# Fitting a minibinder to a CdiI immunity protein

A cysteine lies at the heart of this site on a CdiI immunity protein domain-containing protein from Enterobacterales. With a neighbouring glycine, it offers a low patch among bulkier tyrosines and polar residues.

Target: MKIENVRYLLGCYFHQDWDCEASTDEGIMRLFVEKEQPEKVMLLKKEFEEILNSGEELTEDFLYENNGYYSPSADGLTVLQWFKKLNEAL

Starting 66-residue minibinder: SRYKYPRRVKSQMILRVIILRVYYNMPLSEEDKAILEDLAEQVDNAPSEEALVEVLKQVIAVVKAN

Predicted structure:
Amino acid sequence: MKIENVRYLLGCYFHQDWDCEASTDEGIMRLFVEKEQPEKVMLLKKEFEEILNSGEELTEDFLYENNGYYSPSADGLTVLQWFKKLNEAL
Amino acid sequence: SRYKYPRRVKSQMILRVIILRVYYNMPLSEEDKAILEDLAEQVDNAPSEEALVEVLKQVIAVVKAN
Repeated sequence: MKIENVRYLLGCYFHQDWDCEASTDEGIMRLFVEKEQPEKVMLLKKEFEEILNSGEELTEDFLYENNGYYSPSADGLTVLQWFKKLNEAL
Repeated sequence: SRYKYPRRVKSQMILRVIILRVYYNMPLSEEDKAILEDLAEQVDNAPSEEALVEVLKQVIAVVKAN
């Protein structure tokens, strides 16, 4: 399963100082949509849908392994619930 | 929404983001992508700021070649 655009989002937008760039994860997604080519946005949506449809359980270690520093559990969400939220913000 | 994992030193974080942006946004050969993947590991394992500067020089070399 190709997840290159998810890895890019995590490493470049949800890096360890992500909250200096926007106050919320939705704000980060707004920056992504503003700064990235529409094709990359479309590919990211497709990757989120493939992950969600796969039913594969992901933990927050998956986020950290892909350079992401956001913690969905602090908001009461699983990683997959968070990915669904992010996809809806695209 | 908060940090659960050890933070990288600021210079490591910045250079890693630079490498990721080059990796995903430039038309690169598979060889150059492999070089950048190795450089990202070197960032994580860098023993000094001087080692990070050497990594940055190599990232710049990849950018200049493309």

All structures here were modelled, and every verdict on binding is a prediction from the modelled interface, not a measurement.

Initially, the binder's first helix lay across target C12, while its N-terminal loop reached target Q16, Y64 and Y69. Each design made two changes to the template, meaning the best binder so far.

## 1. R8L and M13L

Binder loop residue R8 hydrogen-bonded to target N67 and Y69, and M13, in helix 1, rested against target H15, Q16 and D17. With leucine at both positions, computed binding went up, and this became the template.

L13 kept the packing, and L8 retained only a backbone bond to target Q16. Binder R16 now bonded to target Y69, perhaps compensating for the lost arginine. Neither change can be credited alone.

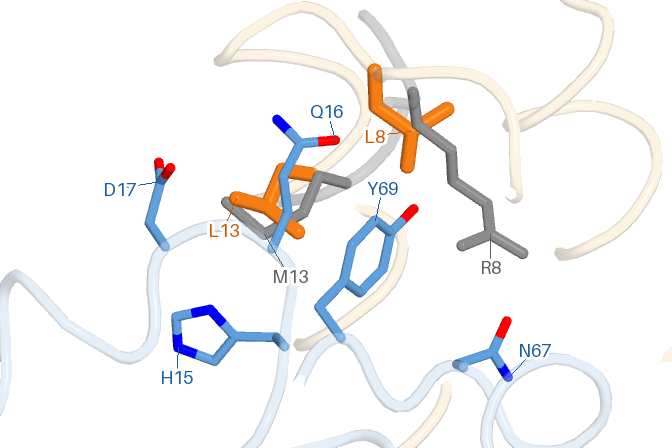
R8L and M13L by target H15, Q16, D17, N67 and Y69, with old side chains gray, new ones orange and target residues blue. In every panel, a dashed line is a polar contact in that particular model; the description keeps to bonds found in a majority of the models.

## 2. L20I and Y24K

In helix 1, L20 covered target G11, C12 and N67, while Y24 lay against target E4, R7 and Y8. The changes were predicted to impair binding severely.

No reliable pose emerged. Isoleucine's branch near the backbone may fit the low patch poorly, and lysine lacks tyrosine's flat face.

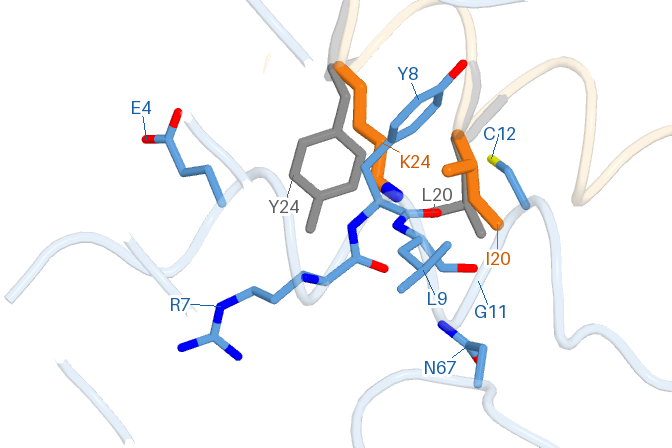
L20I and Y24K on the template's pose, near target E4, R7, Y8, G11 and C12.

## 3. S1M and L8Q

In the binder's loop, S1 had no steady partner and L8 held target Q16 through its backbone. This design underperformed in silico.

Q8 preserved that bond and M1 reached target A74, but binder R16 lost target Y69, possibly outweighing the added packing.

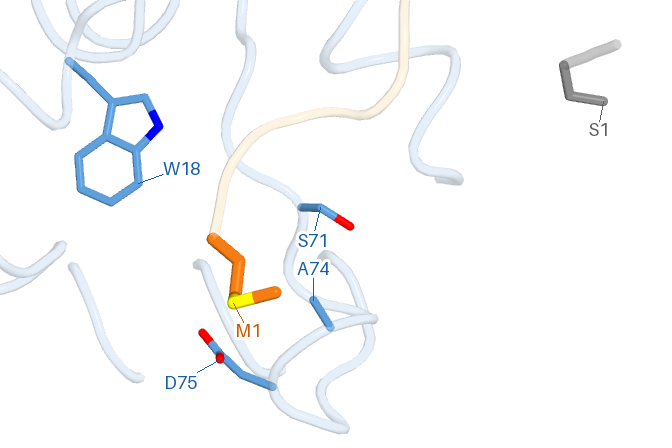
S1M near target A74, with the template overlaid on the new pose.

## 4. V9T and A40L

Neither V9 in the loop nor A40 in helix 2 consistently touched the target. Computed binding went down.

T9 stayed unengaged and L40 only grazed target N67. The cost may have been indirect: binder K10 lost its salt bridge to target D17, and R16 its bond to target Y69.

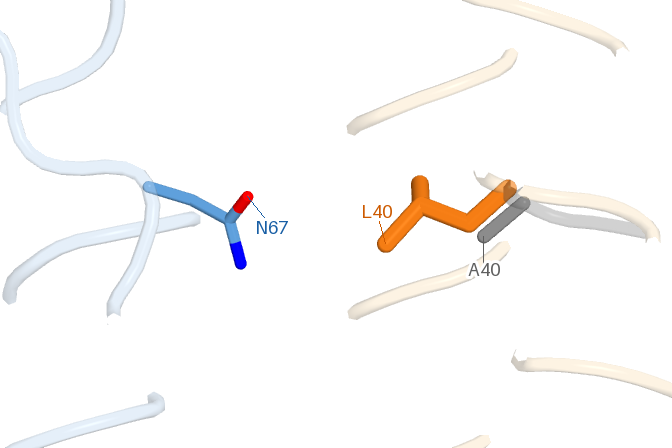
A40L beside target N67.

## 5. K4W and Y24W

Loop residue K4 had no lasting contact, whereas Y24 leaned on target E4, R7 and Y8. Two tryptophans were computed to be highly unfavorable.

The binder could not be placed with confidence. The larger ring may not fit at position 24, though K4W could also have contributed.

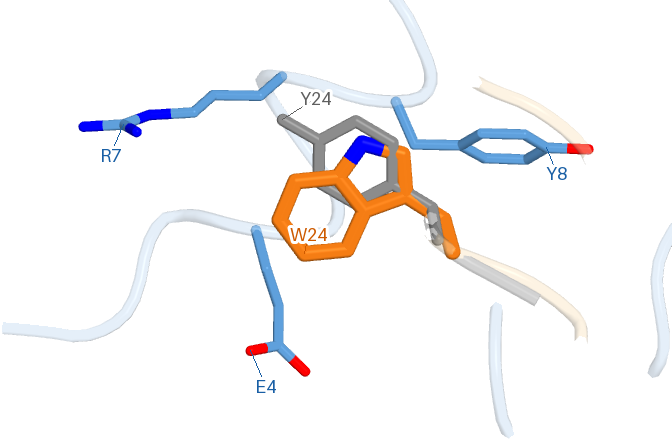
Y24W with target E4, R7 and Y8.

## 6. L8H and R21M

L8 made its backbone bond to target Q16; R21, in helix 1, hydrogen-bonded to target Y8 and touched C12. Computed binding fell sharply.

The pose was uncertain. Methionine cannot reproduce arginine's hydrogen bonding, a plausible cost that was not separated from that of L8H.

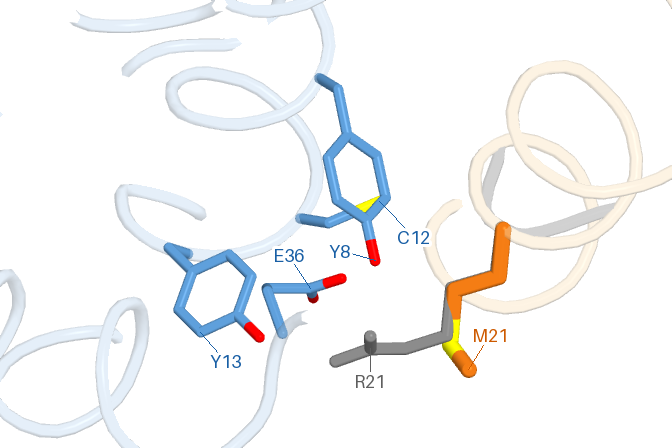
R21M on the template's pose, near target Y8, C12, Y13 and E36.

## 7. Y5L and L8H

Loop residue Y5 nestled against target Y64 and Y69, and L8 bonded to target Q16. The pair was predicted to impair binding.

Both replacements kept those partners, but binder V17 slipped off target C12, which may explain the decline. Since L8H was shared with design 6, R21M probably deepened that larger loss.

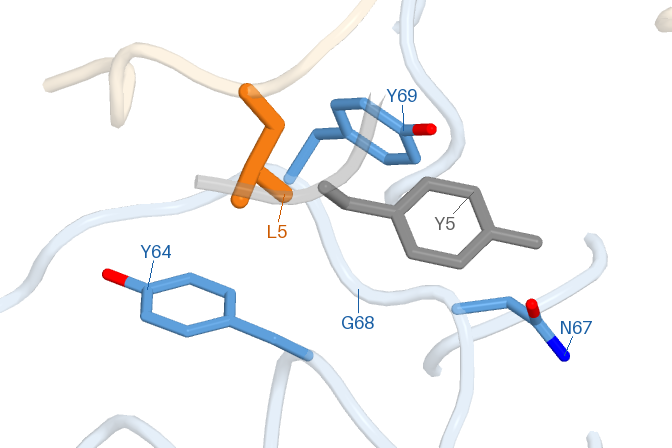
Y5L by target Y64, N67, G68 and Y69.

## 8. R16L and Y24K

From helix 1, R16 hydrogen-bonded to target N67 and Y69, and Y24 covered target E4, R7 and Y8. The design underperformed badly in silico.

No dependable pose was found. Removing hydrogen-bond donors and aromatic packing together probably loosened two anchors along the helix.

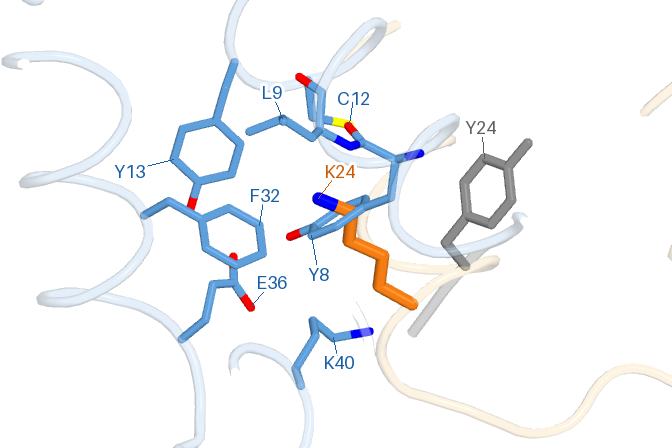
Y24K on the template's pose, with target residues including Y8, C12, E36 and K40.

## 9. Y3R and A40K

Y3 in the loop merely brushed target Y64, and A40 in helix 2 had no steady partner. Computed binding rose substantially, and both changes entered the template.

R3 made no stable contact, while binder K40 hydrogen-bonded to target N67 in place of R16. Lysine's reach and polar tip offer a likely explanation, although Y3R was never tested separately.

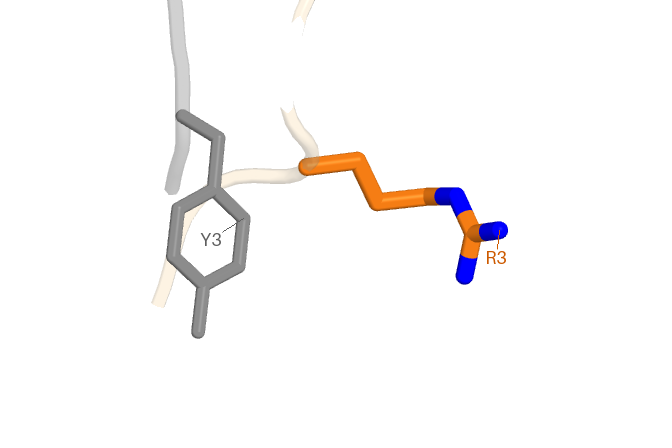
Y3R, with no target residue close enough to draw.

## 10. R16P and K40Q

Binder R16 lay against target N67 and bonded to Y69, while binder K40 bonded to target N67. Replacing them was computed to be strongly unfavorable.

The model settled on no trustworthy pose. Proline lacks a backbone amide hydrogen and probably disrupted helix 1, besides removing arginine's contacts.

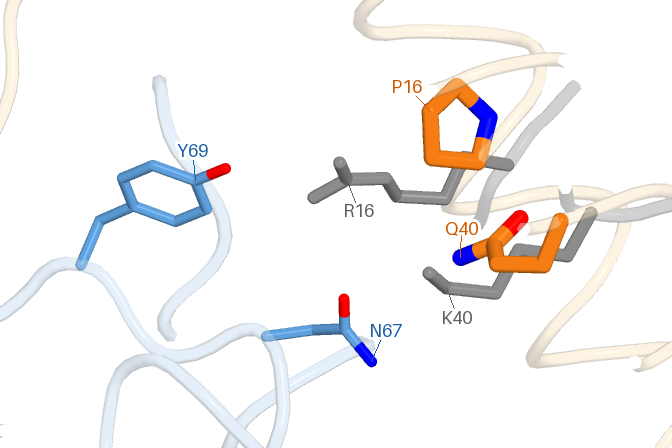
R16P and K40Q beside target N67 and Y69.

## 11. R7K and N25L

Binder loop residue R7 skimmed target Q16; N25, in helix 1, hydrogen-bonded to target Y8 and K40. Computed binding was essentially unchanged, so the template stayed.

K7 remained peripheral, and L25 packed against both of asparagine's partners. Nonpolar contact apparently could substitute here, perhaps helped by binder R16 regaining its bond to target N67.

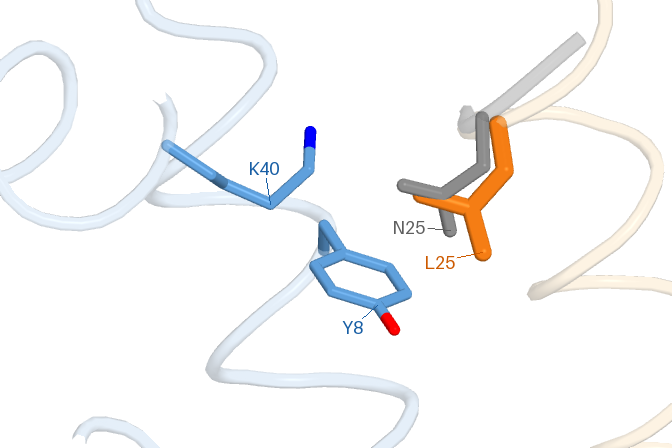
N25L with target Y8 and K40.

## 12. L8R and R16P

L8 held target Q16 by its backbone, and R16 engaged target N67 and Y69. A steep drop in computed binding followed.

The binder shifted, leaving R8 scarcely touching target Q16 and P16 without a partner. Contacts with target D17 and C12 were also lost, consistent with proline distorting the helix.

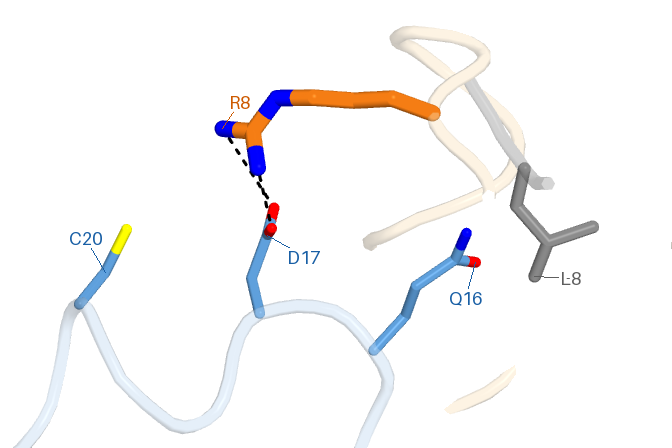
L8R near target Q16, D17 and C20, with the template overlaid on the new pose.

## 13. R7F and K10N

Binder R7 lightly touched target Q16, and K10, in helix 1, formed a salt bridge with target D17. These changes were predicted to impair binding greatly.

F7 found no steady partner, and N10 hardly reached target D17. A shorter, neutral side chain cannot pair with that charge, which likely contributed.

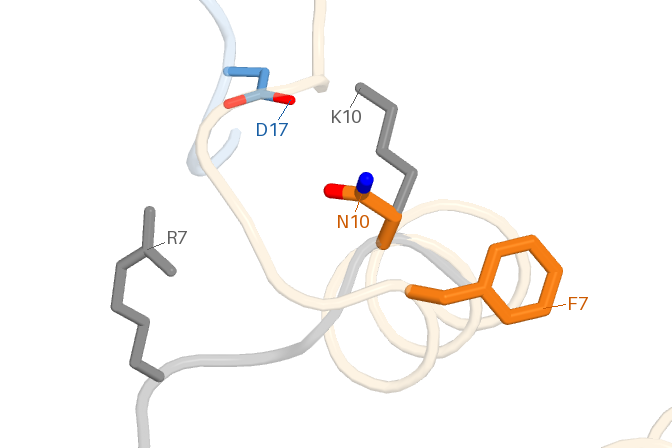
R7F and K10N with target D17, the template overlaid on the new pose.

## 14. V17T and R21N

Both helix 1 residues touched target C12; V17 also met target H15, and R21 bonded to target Y8. In silico, the design fell far short of the template.

Its placement was unresolved. Threonine may have brought unwanted polarity to the cysteine patch, and asparagine may be too short to reach target Y8.

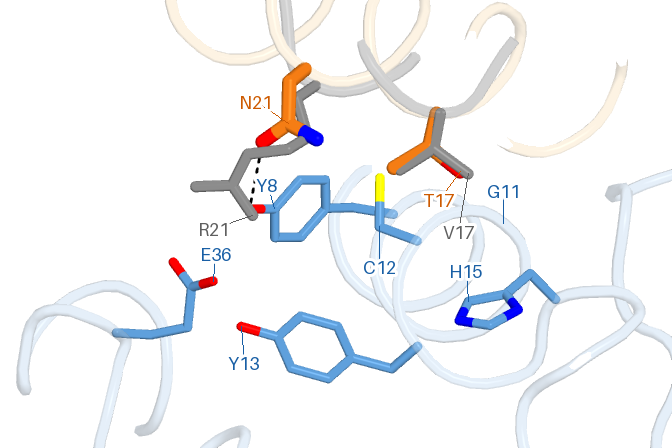
V17T and R21N around target Y8, G11, C12 and H15.

## 15. R16P and V17I

R16 contacted target N67 and Y69, and neighbouring V17 sat on target C12 and H15. The combination was computed to be very unfavorable.

No convincing pose resulted. Every design containing P16 had fared similarly, making proline the likelier cause.

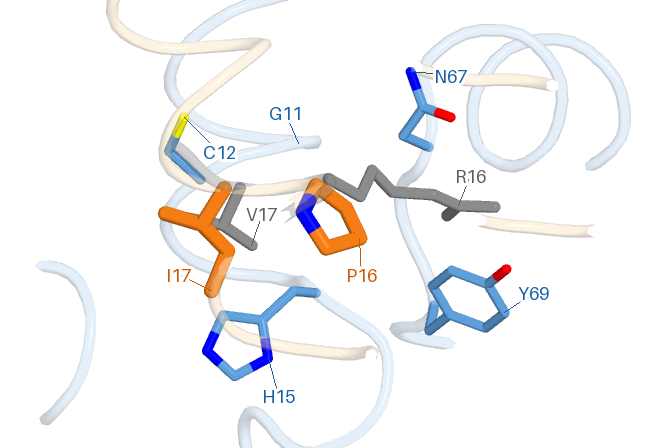
R16P and V17I near target C12, H15, N67 and Y69.

## 16. V17I and V43A

V17 rested on target C12 and H15, while V43 in helix 2 had no regular target contact. This design outperformed the template in silico and replaced it.

I17 kept both partners and A43 made no steady contact, while binder R21 came off target C12. The contacts alone do not explain the gain, though isoleucine's extra carbon may have filled the patch better.

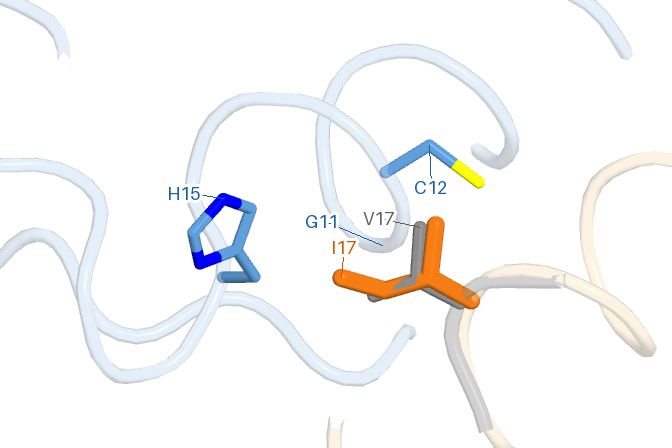
V17I over target G11, C12 and H15.

## What this target wants from a binder

Design 16 was the best overall, carrying Y3R, R8L, M13L, V17I, A40K and V43A. Its interface was confidently modelled, and its predicted binding far exceeded that of the starting binder.

Final sequence: SRRKYPRLVKSQLILRIIILRVYYNMPLSEEDKAILEDLKEQADNAPSEEALVEVLKQVIAVVKAN

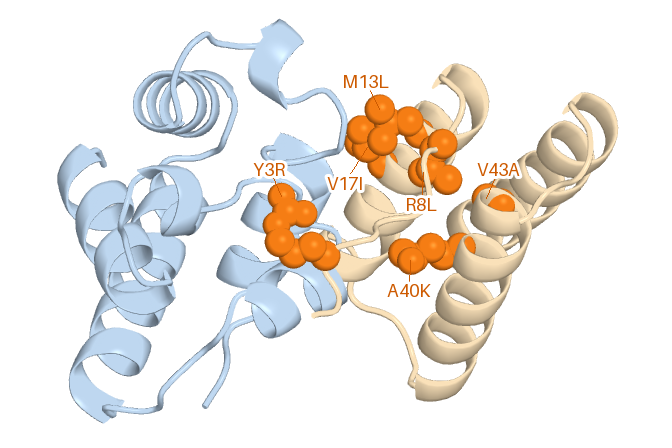
The final complex, with the target pale blue, the binder pale orange and changed side chains as orange spheres.

The predictions favor an intact first helix with a nonpolar stripe: L13 against target Q16 and D17, isoleucine or valine at 17 over target C12 and H15, and L20 over target G11 and C12. Tyrosine at 24 extends the stripe to target E4, R7 and Y8.

Around it, they favor long hydrogen-bond donors: binder R16 for target Y69, R21 for target Y8, and K40 for target N67. Lysine at 10 also seems worth keeping, although its salt bridge was not among the final model's steady contacts. In the binder's loop, Y5 and P6 meet target Y64, and leucine suits position 8, whose backbone holds target Q16. Position 25 appears to accept asparagine or leucine.

The predictions argue most consistently against proline at 16, and against lysine or tryptophan at 24. Designs with isoleucine at 20, threonine at 17, or neutral replacements at 10, 16 or 21 were also disfavored. Because changes always came in pairs, each of these preferences remains an inference.